# A nanobody against acyl carrier protein, side chain by side chain

The starting design is a 119-residue nanobody that sits with all three CDR loops against a patch of helices and loops on its target, acyl carrier protein.

Target sequence: MPNPEPPDSAPPLDPALVAIVVEVAGAPPGWARHVTPDARLDGDLLLDEVELAVLAERLRERFGPAVDLAGLRAGLGLAALEALTVADLQRLLPEEGAR

Starting nanobody: ELQLVESGGGLVQAGGSLTVSCAASGDLLMIFYMGWSRQAPGKERELVAEISNSGTKIYADTVKGRFTISRDNAKNTLYLQMNSLKPEDTAMYYCAALQRINGEWIDHWGQGTQVTVSG

Predicted complex (target, then binder):
């Protein structure tokens, strides 16, 4: 039954990541219900370039300098930029947060 | 500016079904989610269902398995199909949308449509 694997069986989002995304967006409380792994940062969450820059700084501050959203975005073409999701942010984070 | 108009409410027997609709018009850009909330007399307004611009759906626990939210983008119309209705589903049902305008998040609400479940 679970073969092929469901495309959305990603691990749950780190609560600290979700909190940062919500804070950066400055959105009302209900907005956070829709911060899901599949949500595109631009097209679904409607984050603009200023917010994405702030998000990049907040992720680096919270999770360490190896988390480089700005560098990731600089290396992408337009189609790939528009396709970036919250799961893509999750994948930049240190594994498990084993500190 | 974004306008939301609900329709389809009415009186229905317990165990019955009803669909309510919400027609959206005006400024339709940058809508983050659309959804349904309800308010029964003497109670606070509560979320019923939401659908995001990505198509992700969220339901209140009290309606899961009985209600289905959907959106027809060609008609700019949001639907709530309500099955297996119970007297406790009696409420004014409001269409809502969250929109982003000039960097600001704006909540929009319709005027509501009454659903009354008898029995």
């Amino acid at each position: 039954m679970p073969n092929p694997e469901p495309p959305d069986s990603a691990p749950p989002l780190d609560p600290a990541l979700v909190a940062i995304v919500v804070e950066v967006a400055g959105a009302p409380p209900g907005w956070a219900r829709h911060v899901t792994p599949d949500a595109r940062l631009d097209g679904d969450l409607l984050l603009d370039e200023v917010e994405l820059a702030v998000l990049a700084e907040r992720l680096r501050e919270r999770f360490g300098p190896a988390v480089d959203l700005a560098g990731l975005r600089a290396g992408l073409g337009l189609a790939a930029l528009e396709a970036l999701t919250v799961a893509d942010l999750q994948r930049l984070l240190p594994e498990e947060g084993a500190r | 500016e974004l306008q939301l108009v609900e329709s389809g409410g009415g009186l229905v027997q317990a165990g019955g079904s009803l669909t309510v609709s919400c027609a959206a018009s005006g400024d339709l850009l940058m809508i983050f989610y659309m959804g349904w909330s309800r308010q029964a007399p003497g109670k606070e307004r509560e979320l019923v269902a939401e659908i995001s611009n990505s198509g992700t759906k969220i339901y209140a626990d009290t309606v899961k398995g009985r209600f289905t939210i959907s959106r027809d983008n060609a008609k700019n119309t949001l639907y709530l199909q309500m099955n297996s209705l119970k007297p406790e589903d009696t409420a004014m049902y409001y269409c809502a949308a969250l929109q982003r305008i000039n960097g600001e998040w704006i909540d929009h609400w319709g005027q509501g449509t009454q659903v009354t479940v008898s029995g």

Numbering is sequential along each chain and follows no antibody scheme. Every structure and outcome here is a computed prediction, with no experiment behind it.

In CDR1, Phe32 lies among target Trp31, His34, Asp44, Leu45 and Leu46. CDR2 faces target Arg33 and His34 and reaches the backbone of Gly43 and Asp44. CDR3 covers the target loop from Ala25 to Pro28 and extends to Trp31, Leu46 and Glu51. Each variant is made from the best design so far, the incumbent, and compared with it.

## Around target Trp31, Arg33 and His34

With Y33K in CDR1, the nanobody ends up binding worse in the prediction. Binder Tyr33 rests against target His34, while the lysine variant has no reliable pose to inspect. A positive charge near target Arg33 may be unwelcome, but that is an inference. Tyrosine stays.

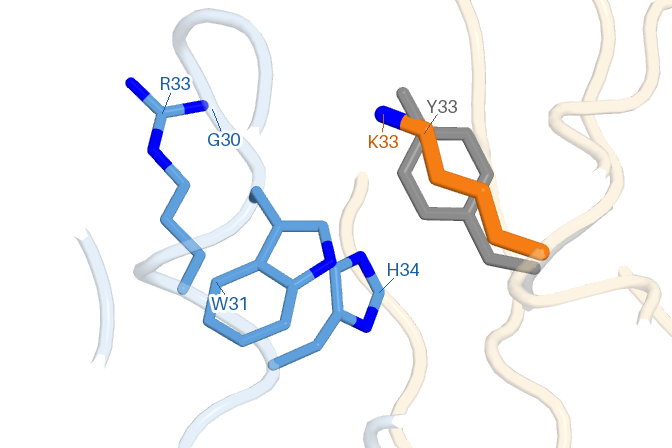
Y33K beside target Arg33 and His34, with the old side chain in gray, the new one in orange and target residues in blue. Only one of the repeated predictions is pictured each time, with dashes for its possible hydrogen bonds; the text goes by what most predictions agree on, which may be fewer bonds.

For W105F in CDR3, the computed verdict on binding is unfavorable. Binder Trp105 hydrogen-bonds to the backbone of target Ala25 and lies against Ala27, Pro28, Trp31 and Leu46. The variant cannot be placed with confidence. Phenylalanine is smaller and lacks the indole NH, so lost surface, lost hydrogen bonding or both could be responsible. Tryptophan is kept.

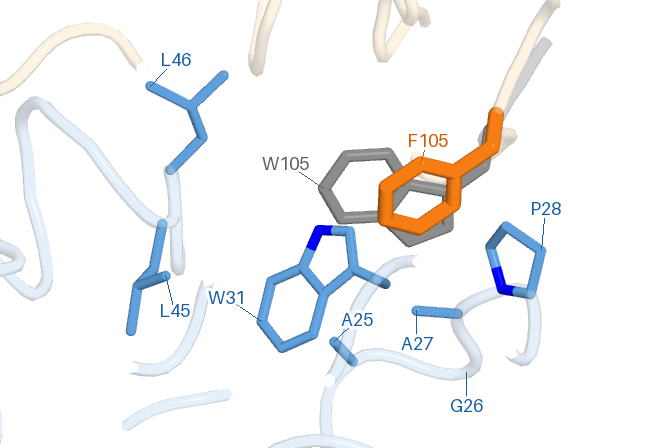
W105F among target Ala25, Ala27, Pro28, Trp31 and Leu46.

E50R in CDR2 seems to hurt predicted binding severely. Binder Glu50 forms a salt bridge with target Arg33 and a hydrogen bond to His34. Arginine reverses the charge, and no dependable pose emerges. The likely reason is that attraction to target Arg33 turns into repulsion. Glutamate remains.

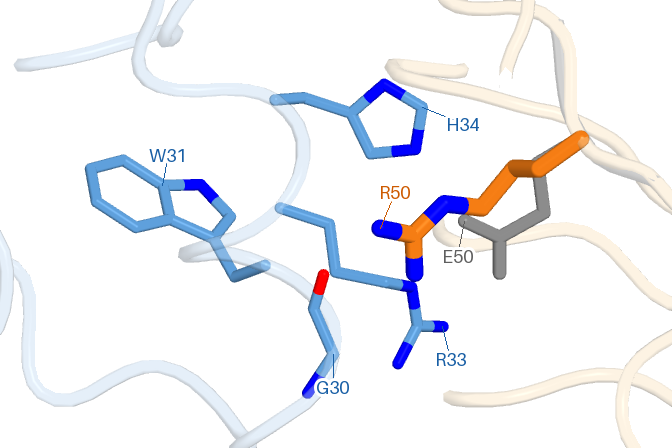
E50R laid onto the incumbent's pose, near target Arg33 and His34.

F32V in CDR1 is predicted to be roughly affinity-neutral. Of the target residues surrounding the phenylalanine ring, valine reaches only Leu46. Its neighbors adjust: binder Tyr33 meets target Trp31, and binder Arg100 and Trp105 gain hydrogen bonds to the target backbone at Ala25 and Gly26, respectively, although Trp105 leaves target Leu46. These gains may offset the missing ring. The incumbent keeps Phe32.

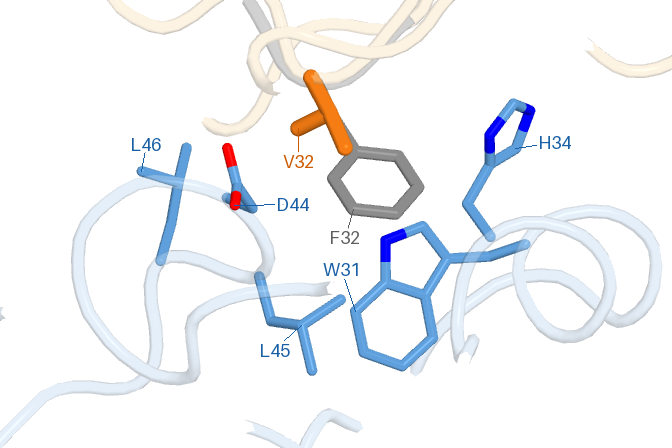
F32V with target Trp31, His34, Asp44, Leu45 and Leu46.

## CDR3 and the target stretch from Leu46 to Glu51

With R100Y in place, the nanobody is predicted to underperform the incumbent. Binder Arg100 hydrogen-bonds to the backbone of target Leu46 and forms a salt bridge with Glu51. The variant's pose is uncertain, but a neutral tyrosine cannot supply that charge pairing, which plausibly explains the loss. The mutation is dropped.

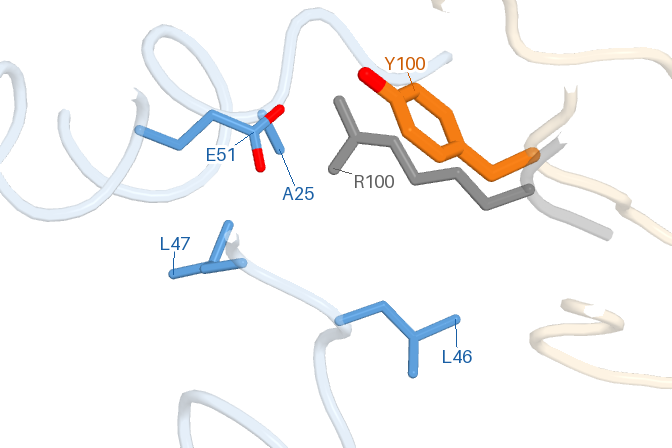
R100Y near target Leu46 and Glu51.

As for R100K, the nanobody ends up with better predicted binding. Lysine preserves the backbone hydrogen bond to target Leu46 and the salt bridge with Glu51, and it also packs against Leu46. Its slimmer tip may let the hydrocarbon chain settle on the leucine while still delivering a positive charge. This variant becomes the incumbent.

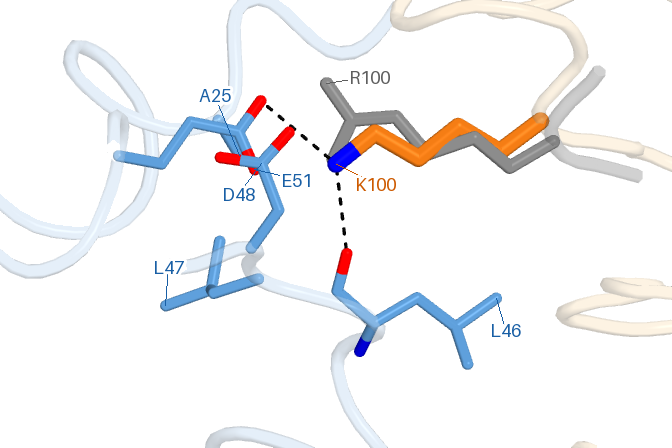
R100K with target Leu46, Asp48 and Glu51.

For G103Y, the modelled binding verdict is favorable. Binder Gly103 has no steady contact with the target, whereas tyrosine hydrogen-bonds to target Asp48 and rests against Asp48 and Glu51. A ring with a polar tip appears to suit this acidic patch, offering both surface and a hydrogen-bond donor. Tyr103 is carried forward with Lys100.

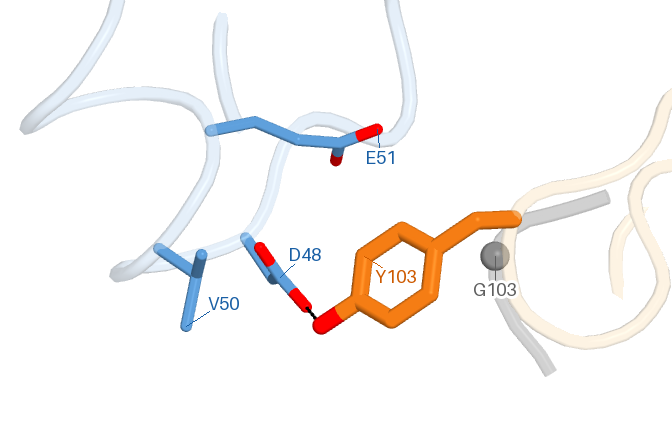
G103Y beside target Asp48, Val50 and Glu51.

## CDR2 at target Gly43 and Asp44

S54A seems not to matter for predicted binding. Binder Ser54 leans on target Asp44, and alanine does the same, suggesting that the serine hydroxyl contributes little. The incumbent is unchanged.

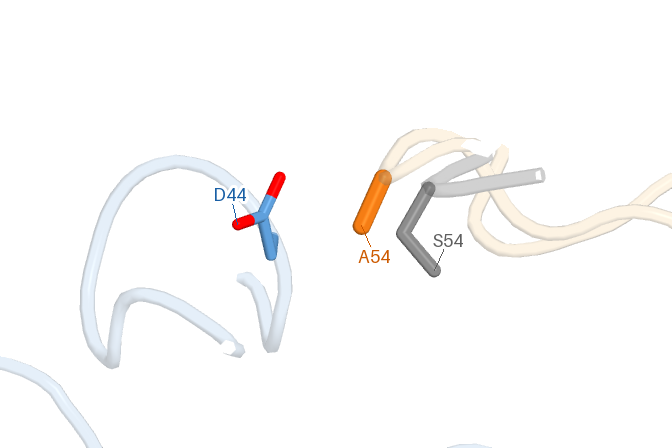
S54A next to target Asp44.

N53Y is computed to reduce affinity. In the incumbent, Asn53 packs against target Asp44 and hydrogen-bonds to its backbone. Tyrosine only grazes target Gly43 and Asp44. The short amide probably fits the distance to the backbone in a way the long ring cannot, so a larger residue ends up making less contact. Asparagine stays.

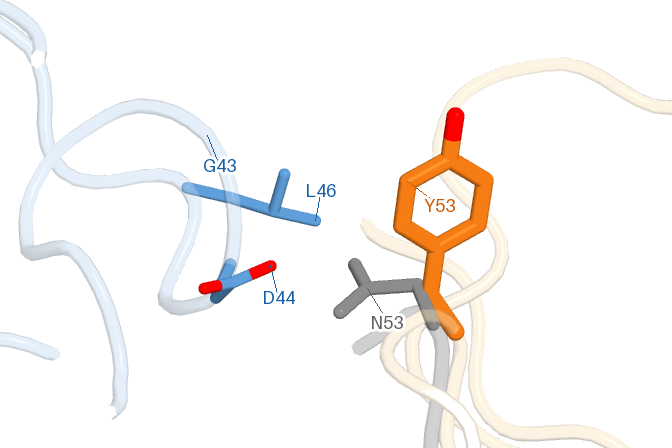
N53Y with target Gly43, Asp44 and Leu46.

## The tyrosines facing target Asp48 and His34

With Y103H in place, the nanobody falls short of the incumbent in predicted binding. Histidine retains the hydrogen bond to target Asp48 but loses tyrosine's packing against Asp48 and Glu51. This suggests that the hydrogen bond alone does not account for the value of this position, and that covering the patch matters. Tyr103 is retained.

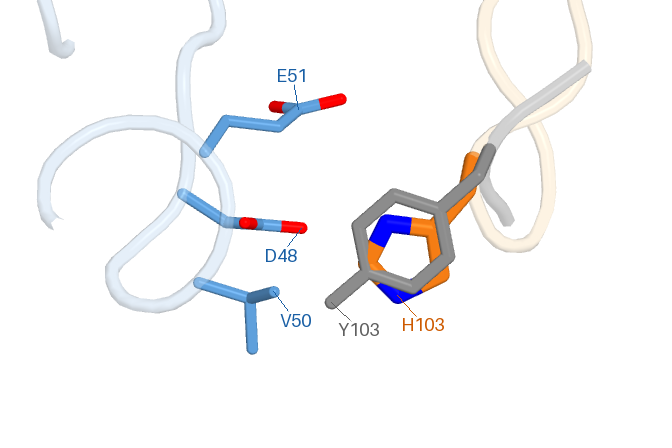
Y103H near target Asp48, Val50 and Glu51.

As for Y33A, the nanobody is expected to bind about as well as before. Alanine scarcely reaches target His34, on which the tyrosine rests, so that ring contact appears dispensable. The earlier loss with lysine therefore more likely reflects what lysine introduces than what it replaces. The incumbent keeps Tyr33.

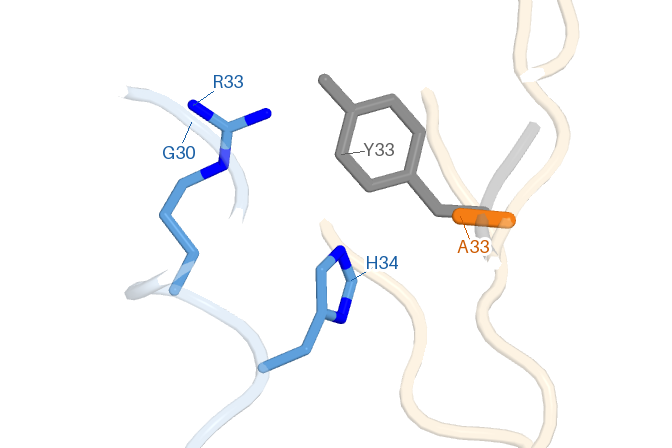
Y33A beside target Gly30, Arg33 and His34.

## Between target His34 and Asp44

For S54H, the predicted verdict on binding is favorable. Serine touches only target Asp44, while histidine also reaches His34 and Ala39 and hydrogen-bonds to the His34 backbone. Nearby, binder Thr56 gains a hydrogen bond to target His34 and contact with Thr36, although binder Phe32 loses touch with target Leu46. Since alanine changes little here, the benefit plausibly comes from histidine's reach and polar ring. His54 joins Lys100 and Tyr103 in the incumbent.

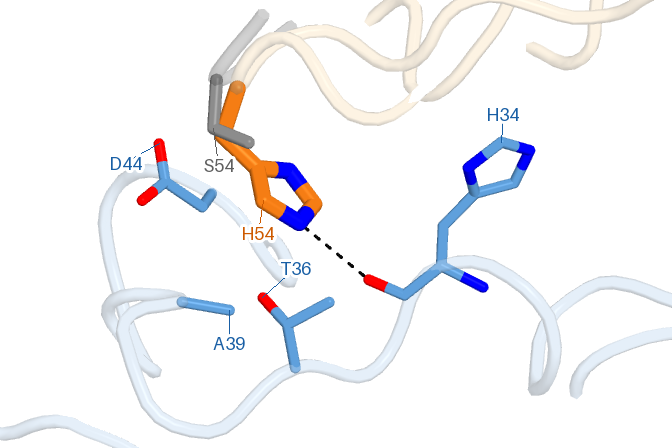
S54H among target His34, Thr36, Ala39 and Asp44.

F32M appears to do great harm to modelled binding. Methionine keeps contact with target Trp31 and Leu45 and picks up Leu46, but gives up His34 and Asp44. CDR2 loosens too: binder Asn53 no longer packs against target Asp44, and binder His54 loses its hydrogen bond and packing with target His34. New contacts from binder Tyr33 to target Trp31, and from binder framework Leu47 to target Arg33, do not compensate.

Why is valine tolerated when methionine is not? The valine variant still has Ser54, so one reading is that the phenylalanine ring supports the arrangement His54 needs. Side chain and background both differ, however, which leaves the question open. Phe32 stays.

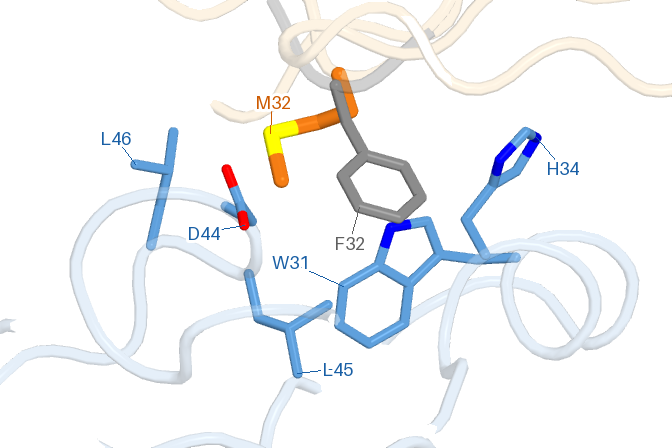
F32M with target Trp31, His34, Asp44, Leu45 and Leu46.

## The acidic patch at target Asp48 and Glu51

Y103R comes out about neutral for computed affinity. Arginine trades tyrosine's hydrogen bond to target Asp48 for a salt bridge, keeps the packing against Asp48 and Glu51, and adds Val50. Tyrosine and arginine both cover the patch while histidine and glycine do not, so reach seems more important than aromaticity or charge. The incumbent retains Tyr103.

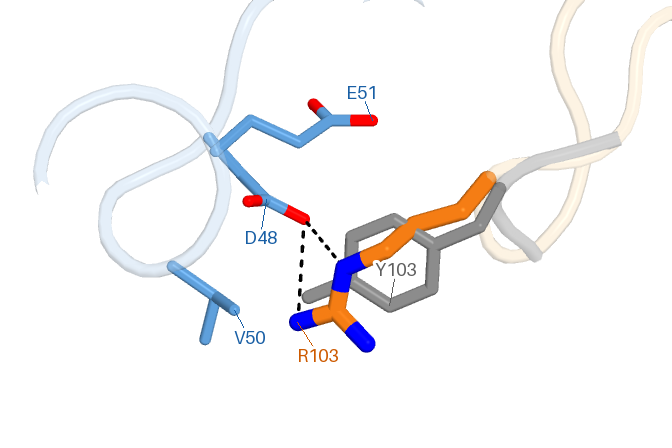
Y103R beside target Asp48, Val50 and Glu51.

## The helical face at target Arg33 and His34

With E50R in place, now alongside His54, Lys100 and Tyr103, the nanobody is predicted to fall far below the incumbent. Binder Glu50 still pairs with target Arg33 and hydrogen-bonds to His34, and the arginine variant again has no trustworthy pose. The gains elsewhere apparently cannot absorb this charge reversal, and glutamate is kept.

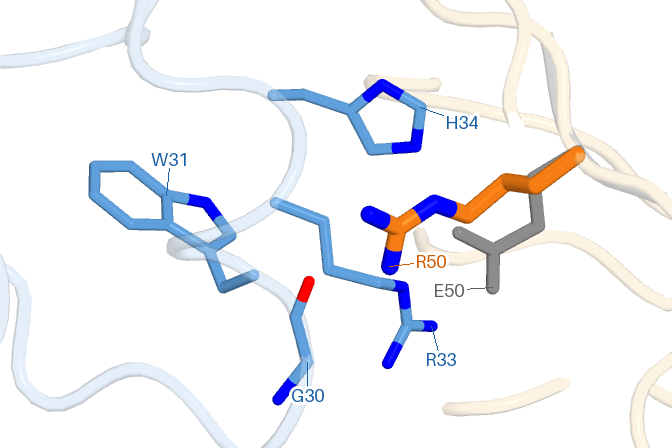
E50R superimposed on the incumbent's pose, with target Trp31, Arg33 and His34.

As for Y33Q, predicted binding ends up far worse. Binder Tyr33 lies against target His34, and the glutamine variant cannot be positioned reliably. The contacts do not explain so large a loss, given that alanine is tolerated in an earlier incumbent. Perhaps glutamine, like lysine, brings a flexible polar tip into a space with no suitable partner. Tyrosine remains.

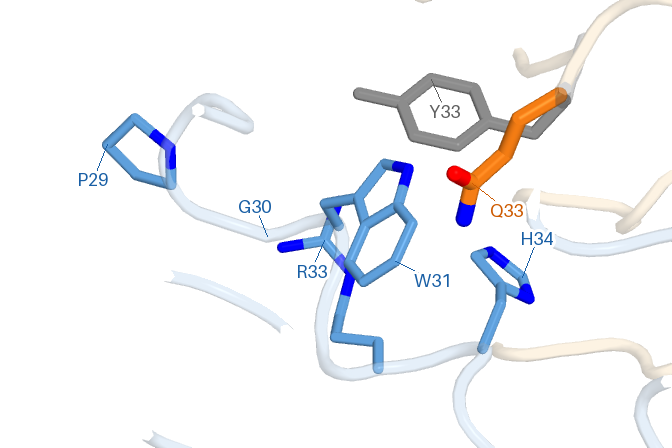
Y33Q laid onto the incumbent's pose, near target Trp31, Arg33 and His34.

## The whole interface

The best design of the series carries S54H, R100K and G103Y. Its predicted binding is far better than that of the starting design, and its interface is modelled with confidence.

Final nanobody: ELQLVESGGGLVQAGGSLTVSCAASGDLLMIFYMGWSRQAPGKERELVAEISNHGTKIYADTVKGRFTISRDNAKNTLYLQMNSLKPEDTAMYYCAALQKINYEWIDHWGQGTQVTVSG

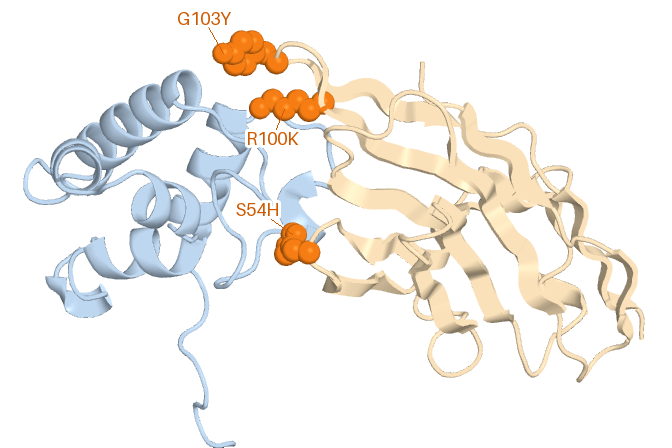
The final complex, with the target in pale blue, the binder in pale orange and the side chains that differ from the start as orange spheres.

The predictions favor a binder that matches this target's charges locally: glutamate at binder position 50 opposite target Arg33, and a positive residue at 100 opposite target Glu51, with lysine preferred to arginine. They also favor side chains that pack and make polar contacts at once. Binder Trp105, Asn53 and His54 each do so while hydrogen-bonding to the target backbone, and position 103 does best with tyrosine or arginine lying across target Asp48 and Glu51.

In CDR1, the predictions support keeping Phe32 and Tyr33, although valine at 32 and alanine at 33 are each tolerated in designs without His54. They weigh most heavily against arginine at 50, methionine at 32 and glutamine at 33. They also disfavor lysine at 33, tyrosine at 53 or 100, and the smaller rings of histidine at 103 and phenylalanine at 105.